Engineer: The target is a DUF6922 domain-containing protein from the Parcubacteria group: MKIEIPEFVKACLWSYDIDTIDLSVLDHRTRVIQNVLNRGTSDAISWLRKIFSEKEIIEVIEKSISTDWNKKSLALWSLIFNVRPLKKGRFV

The starting minibinder is: SEPAEMELVPLVTIAVNRAIELNEAEILRVVIRYVSDAVRMYGDPNFEYLVRRLKKALKRALQ

A model of the two together, with the target as the first chain:
């Protein structure tokens, strides 16, 4: 499954070699989802939701303990997807 | 087709409503940072309105 990555998504992936990204690879999908949620414009977010299932997006959020996450983005997307019941003082 | 910020507003509104319902200052502050960045990035009145709602809720949470 080869999906062309739009330019506005590539802007979120500045630390990766875009030509080597293969969306059939789980680790690559995880990195794309995290980077788009973390740094993406609304165009990139819309693309993400068209390409990936809600379940896969939620799983990335749930499993994320990485310091690579933007604190405000993680809080926002956790609220949007109601991922992990929000506990007092547990936002990253 | 649609402007990209139009598709984001409903999603951010969900987060804003849930943050206000939780009524926790720490959560409200983090969401304010996100939506304030969206105001600067897109200039959309809908995000400005959401920031005002969040700031009012933050004042209530701190009382």
């Amino acid at each position: 499954m080869k999906i062309e990555i739009p330019e506005f998504v590539k802007a979120c992936l500045w630390s990766y070699d875009i030509d080597t990204i293969d969306l059939s690879v789980l680790d690559h999908r995880t990195r794309v989802i995290q980077n788009v949620l973390n740094r993406g414009t609304s165009d990139a977010i819309s693309w993400l939701r068209k390409i990936f299932s809600e379940k896969e997006i939620i799983e990335v959020i749930e499993k994320s303990i990485s310091t690579d996450w933007n604190k405000k983005s993680l809080a926002l997307w956790s609220l949007i997807f109601n991922v992990r019941p929000l506990k007092k003082g547990r936002f990253v | 087709s649609e402007p990209a910020e139009m598709e984001l507003v409903p999603l951010v509104t969900i987060a804003v409503n849930r943050a206000i319902e939780l009524n926790e200052a720490e959560i409200l502050r983090v969401v304010i940072r996100y939506v304030s960045d969206a105001v600067r990035m897109y200039g959309d009145p809908n995000f400005e309105y959401l920031v005002r709602r969040l700031k009012k809720a933050l004042k209530r949470a701190l009382q």

Analyst: Every structure and binding effect here comes from computation, and none is measured.

Engineer: Relative to the starting sequence, would M41H be expected to raise or lower binding to the target?

Analyst: Lower it, most likely. M41, on the binder's second helix, has no lasting contact with the target, yet with histidine there the binder cannot be placed reliably. The contacts don't explain the loss. The starting design remains the parent sequence, which changes only when a candidate improves on it.

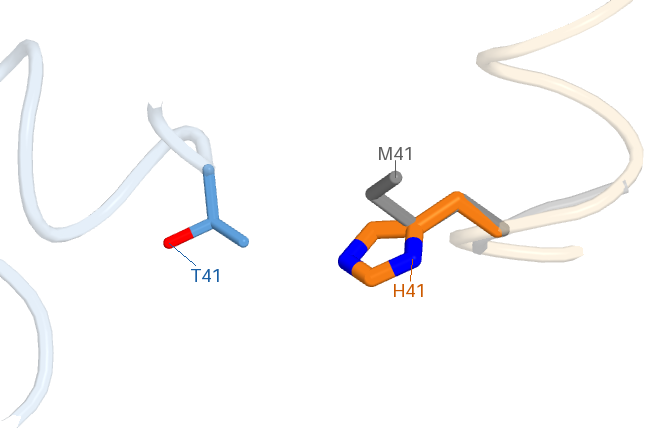
M41H near target T41, with the old side chain in gray, the new one in orange and the target in blue. In every panel, a dashed line is a polar contact in that particular model; a bond that most other predictions lack is treated as absent in the text.

Engineer: How's binding affected by A15W?

Analyst: Very negatively, in the prediction. A15, on the binder's first helix, nestles against the target's L76, L79 and I80. With tryptophan, no dependable binding mode emerges. The helix probably lies too close to that hydrophobic patch to admit an indole ring.

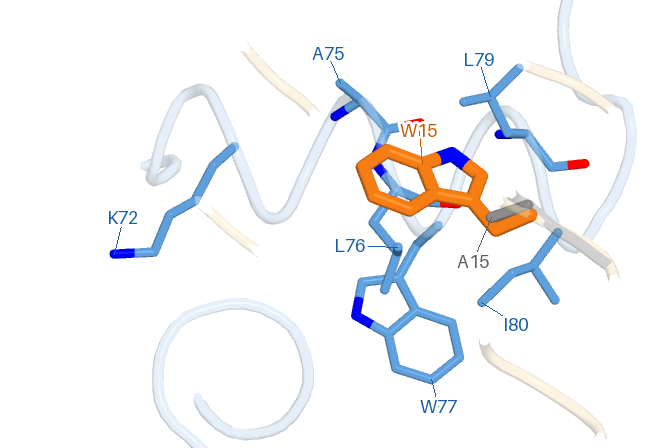
A15W with target residues including L76, L79 and I80.

Engineer: Evaluate the effect of E26M on the binder's affinity for the target.

Analyst: Predicted affinity decreases. E26, on the binder's second helix, only grazes target F91, and the methionine candidate's placement is uncertain. Losing a negative charge on a helix that faces target lysines may matter, but such a faint contact establishes no cause.

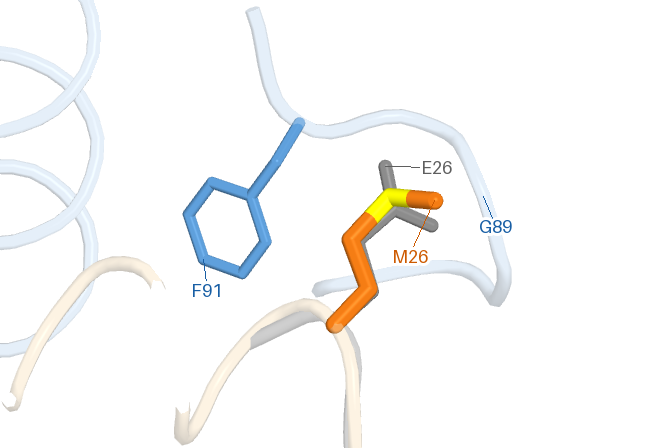
E26M beside target G89 and F91.

Engineer: Can the Y42T candidate out-bind the parent sequence?

Analyst: No, it is predicted to fall far short. Y42, on the binder's second helix, hydrogen-bonds to the backbone of target S42. Threonine leaves no convincing complex. It also has a hydroxyl, but is presumably too short to span the distance the tyrosine ring covers.

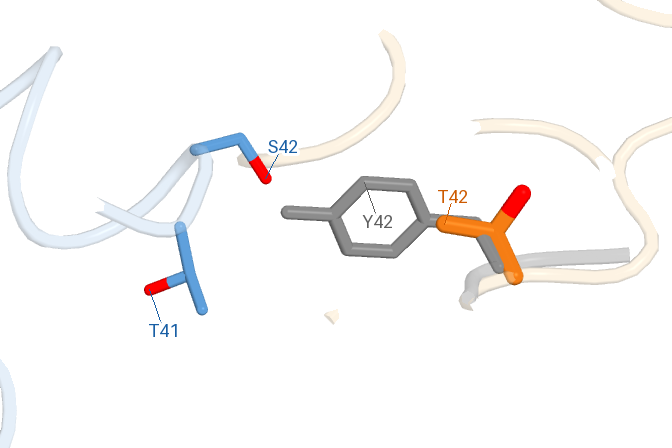
Y42T beside target T41 and S42.

Engineer: Is A19D expected to be affinity-enhancing or affinity-reducing?

Analyst: Expected to be strongly reducing. A19, on the binder's first helix, just brushes target L79, and with aspartate the binder finds no clear position. A carboxylate beside a leucine would likely give up some of its water without gaining a polar partner in return.

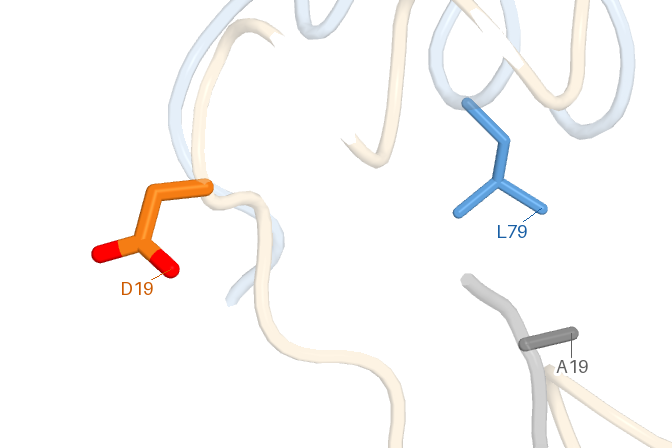
A19D beside target L79.

Engineer: Classify the effect of V30D on interface affinity: enhancing, neutral, or detrimental?

Analyst: Greatly enhancing, as modelled. V30, on the binder's second helix, rests against the target's K71, K72 and A75. Aspartate stays in contact with K71 and A75 and adds a salt bridge to K71. Valine can meet only the hydrocarbon stem of a lysine favorably, whereas aspartate can pair with its charged tip, which plausibly accounts for the gain. V30D joins the parent sequence.

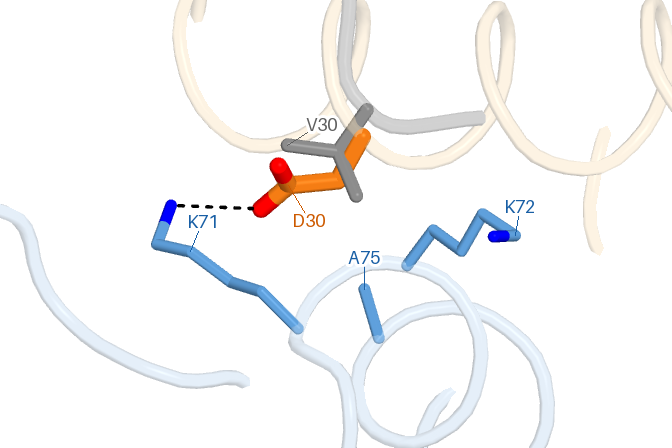
V30D among target K71, K72 and A75.

Engineer: With V30D in place, would M41H be expected to raise or lower binding?

Analyst: Lower it, most likely, and by a lot. The binder's M41 now lightly touches target T41, and histidine again leaves the complex unresolved. Methionine may support the binder's own helix or core, though the contacts give no real explanation.

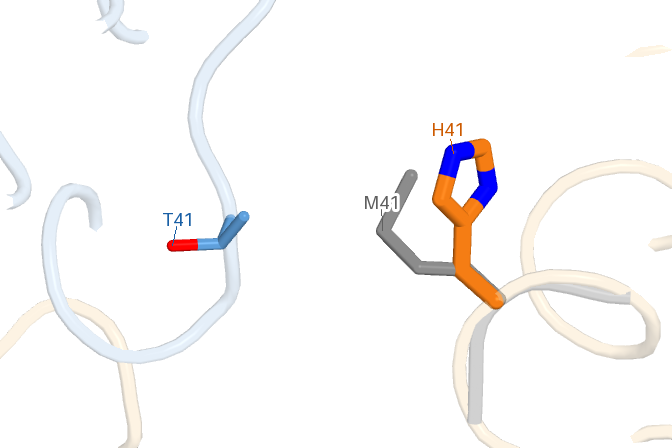
M41H beside target T41.

Engineer: How's binding affected by L8Y?

Analyst: Negatively, with a large predicted drop. L8, on the binder's first helix, lies against the target's S42 and W77. Tyrosine holds no consistent contact, and the binder sits in a different arrangement. The space beside W77 seems to suit a compact aliphatic group better than a longer, rigid ring with a polar tip.

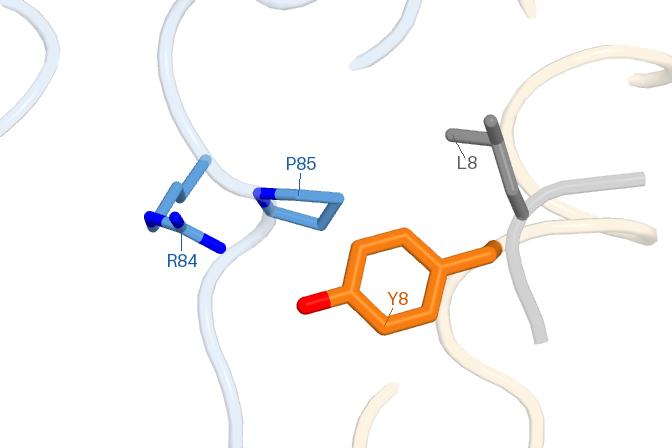
L8Y with target R84 and P85.

Engineer: Evaluate the effect of A4T on affinity.

Analyst: Computed affinity decreases sharply. A4, early in the binder's first helix, fits against target S42 and D43. Threonine loses that fit and the binder shifts, separating its L8 from target W77 and breaking the salt bridge between its D30 and target K71. A little extra bulk at a close approach can apparently disturb contacts on both helices.

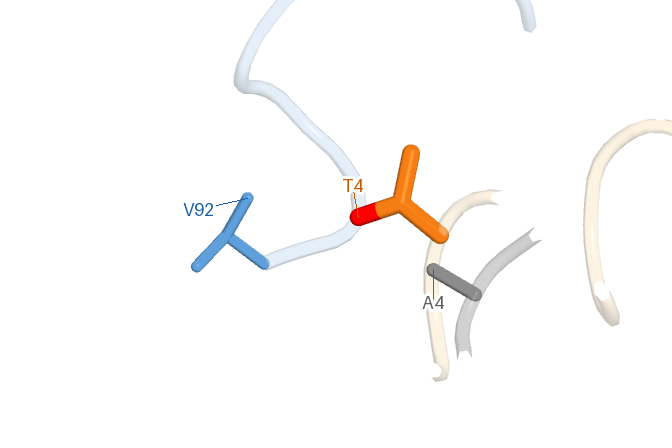
A4T with target V92.

Engineer: Can the D30I candidate out-bind the parent sequence?

Analyst: No, it falls short in the prediction. The binder's D30 touches target K71 and A75 and pairs with the charge of K71, while isoleucine merely leans on target K72. Both valine and isoleucine trail aspartate here, which supports the idea that this position benefits from negative charge. D30 stays.

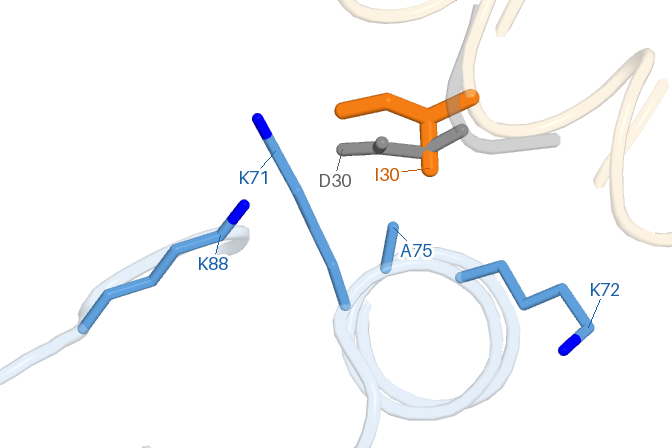
D30I with target K71, K72, A75 and K88.

Engineer: Is R18Q expected to be affinity-enhancing or affinity-reducing?

Analyst: Expected to be reducing, by a wide margin. R18, on the binder's first helix, hydrogen-bonds to the backbone of target L79 and I80 and lies along L79 and N82. With glutamine the binder docks differently, and that residue meets target K72 and L76 instead. Arginine is well suited to the exposed carbonyls at the end of a target helix, and glutamine probably lacks the reach and charge to replace it.

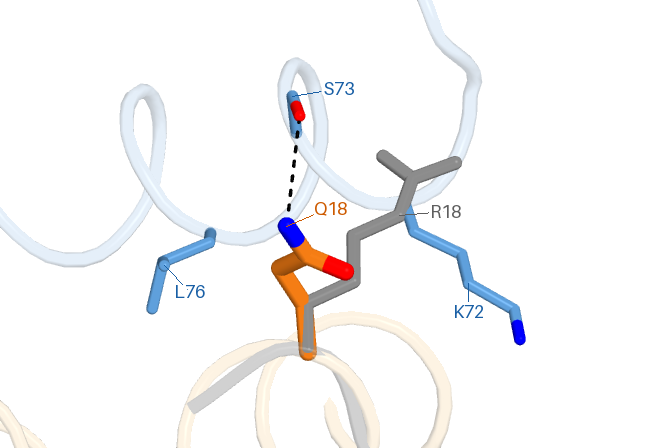
R18Q with target K72, S73 and L76.

Engineer: Classify the effect of A19Y on interface affinity: enhancing, neutral, or detrimental?

Analyst: Predicted to be highly detrimental. Where the binder's alanine only skims target L79, tyrosine contacts L79 and L86 and hydrogen-bonds to N82 and the L79 backbone. The binder also slides, bringing its L8, V12 and V31 against target L76, I80 and L79, respectively. Meanwhile, binder A4 leaves target S42 and D43, and binder E5 loses its backbone hydrogen bond to S42. The new contacts seem to be poor compensation for unseating the start of the first helix.

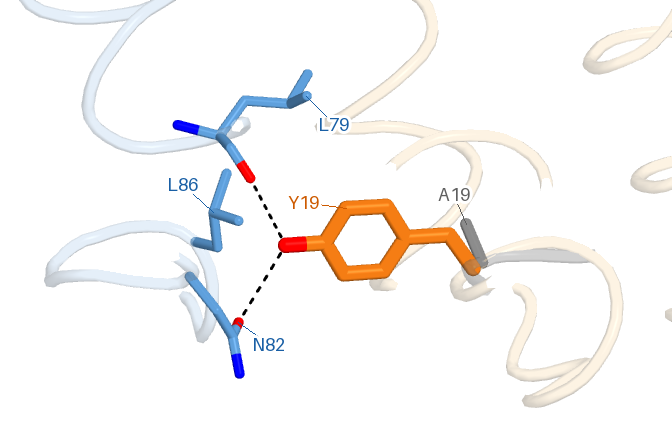
A19Y with target L79, N82 and L86.

Engineer: Relative to the parent sequence carrying V30D, would A15W be expected to raise or lower binding?

Analyst: Lower it substantially, most likely. The binder's A15 still faces target L76, L79 and I80, and tryptophan once more yields no trustworthy arrangement. The salt bridge on the second helix apparently cannot offset crowding on the first.

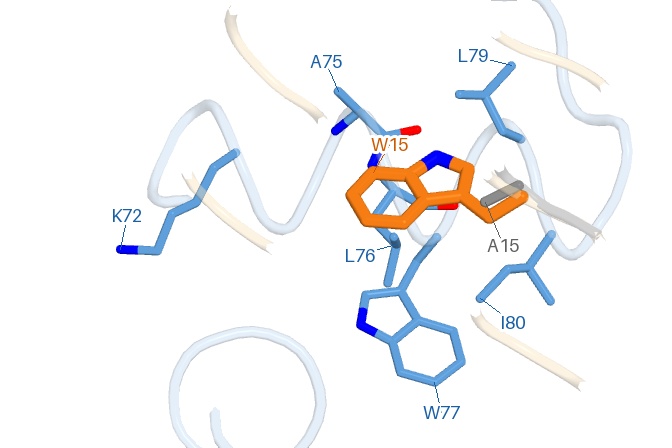
A15W with target residues including A75, L76, L79 and I80.

Engineer: How's binding affected by A4D?

Analyst: Very negatively, according to the prediction. The binder's alanine sits against target S42 and D43, but aspartate keeps no stable contact and the binder takes up another orientation. Repulsion from D43 may contribute. Since neutral threonine also fares badly, the simpler inference is that this spot needs a very small side chain.

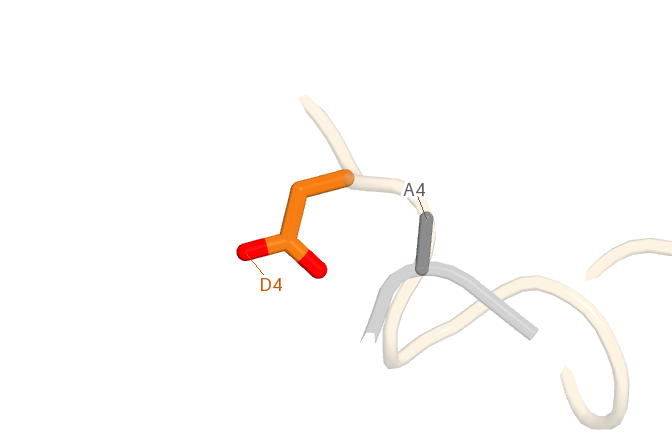
Close-up of A4D on the binder.

Engineer: Evaluate the effect of D37N on the binder's affinity.

Analyst: Modelled affinity decreases steeply. D37, on the binder's second helix, forms a salt bridge with target K72. Asparagine has no regular partner, and the binding mode changes. The two side chains are nearly the same size and shape, so charge is probably what matters.

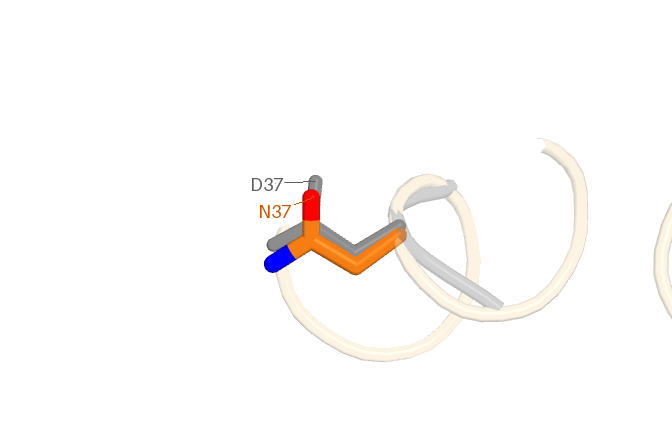
Close-up of D37N on the binder.

Engineer: Can the R18W candidate out-bind the parent sequence?

Analyst: No, it is expected to fall well short. The binder's R18 bonds to the backbone of target L79 and I80 and touches N82, whereas the tryptophan candidate has no well-defined place on the target. Given the glutamine result, neither bulk nor polarity alone seems to replace a long, positively charged hydrogen-bond donor.

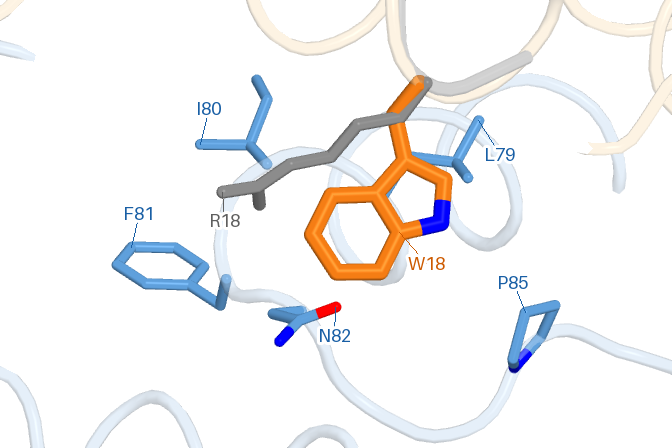
R18W with target L79, I80, F81, N82 and P85.

Engineer: Is E5R expected to be affinity-enhancing or affinity-reducing?

Analyst: Expected to be enhancing. E5, on the binder's first helix, makes a backbone hydrogen bond to target S42, which arginine only brushes. Elsewhere, binder S1 gains hydrogen bonding to target D43 through its backbone and side chain, while binder A15 loses touch with target I80. The benefit therefore looks indirect: exchanging a negative charge for a positive one may help the binder's N-terminus settle beside the acidic D43. E5R joins V30D in the parent sequence.

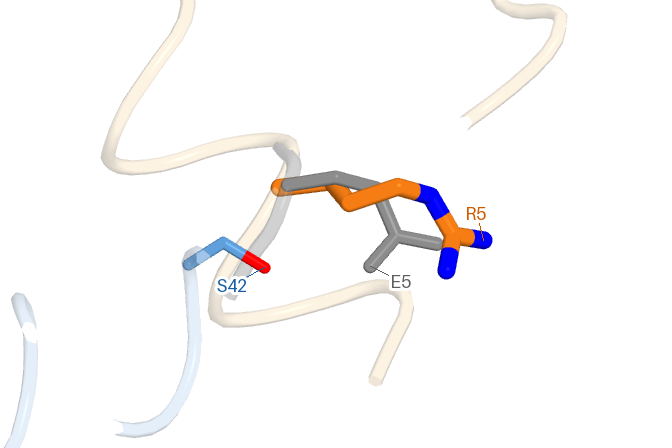
E5R beside target S42.

Engineer: Classify the effect of Y34L on interface affinity: enhancing, neutral, or detrimental?

Analyst: Severely detrimental, as computed. Y34, on the binder's second helix, spreads across the target's K72, S73 and L76. With leucine, the docking becomes unreliable. Although hydrophobic, leucine probably cannot cover the surface that a broad, flat ring does.

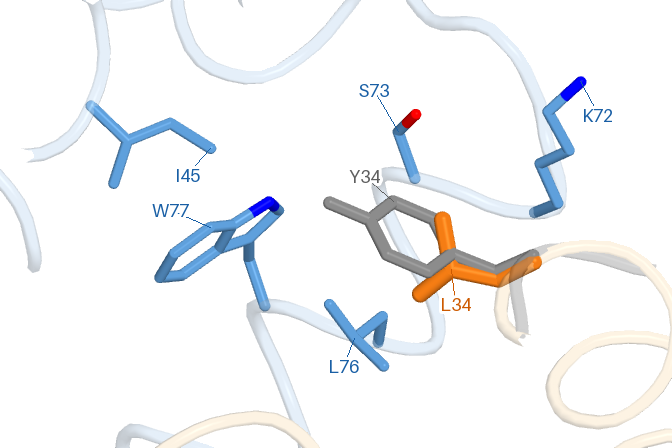
Y34L with target residues including K72, S73 and L76.

Engineer: Relative to the parent sequence, would A15V be expected to raise or lower binding?

Analyst: Lower it, most likely, and greatly. The binder's A15 now tucks against target L76 and L79, and valine gives no secure placement. Valine adds far less bulk than tryptophan, so the room here appears very limited. Its weaker preference for helices may add to the cost.

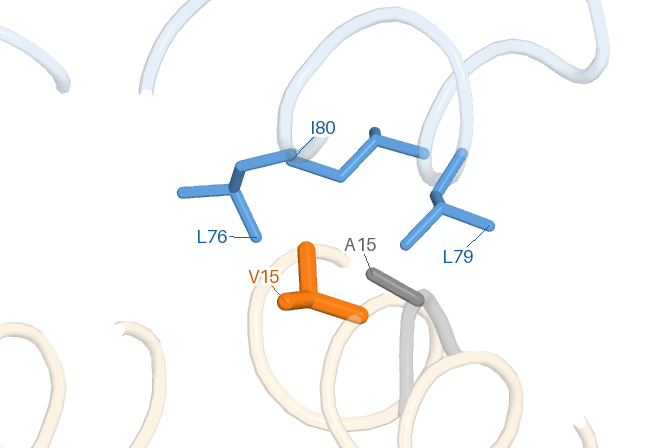
A15V with target L76, L79 and I80.

Engineer: Which candidate ranks highest overall?

Analyst: E5R+V30D, which has a confidently modelled interface and is predicted to bind far better than the start. Its sequence is: SEPARMELVPLVTIAVNRAIELNEAEILRDVIRYVSDAVRMYGDPNFEYLVRRLKKALKRALQ

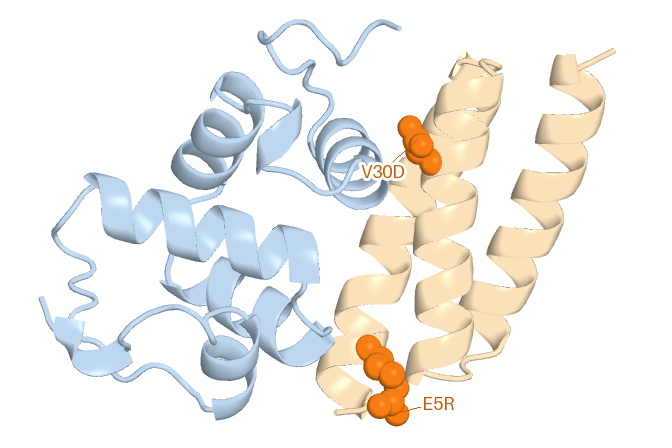
The whole complex, with the target in pale blue, the binder in pale orange and the E5R+V30D side chains as orange spheres.

Engineer: What does this target want from a binder?

Analyst: The predictions favor a closely fitted hydrophobic center. On the binder, L8, L11, V12 and A15 cover the patch formed by target L76, W77, L79 and I80, with the aromatic ring of binder Y34 alongside. Leucine is preferred to tyrosine at binder position 8, and alanine to every alternative tried at 4, 15 and 19.

Around that center, they favor matched charges and polar side chains with enough reach. Aspartates at binder positions 30 and 37 pair with target K71 and K72, and in the final complex binder E26 also pairs with K71, while binder E7 engages target S46 and R49. The binder's R18 and Y42 hold the target backbone at opposite ends of the interface. Arginine is preferred to glutamate at binder position 5, near the target's acidic D43.

They argue against enlarging those alanines, removing the acids that face the lysines, replacing R18 or shortening Y34 or Y42 on the binder. They also favor keeping binder M41 over histidine despite its faint contact, and disfavor a large side chain that gains local contacts while pulling the rest of the binder out of place.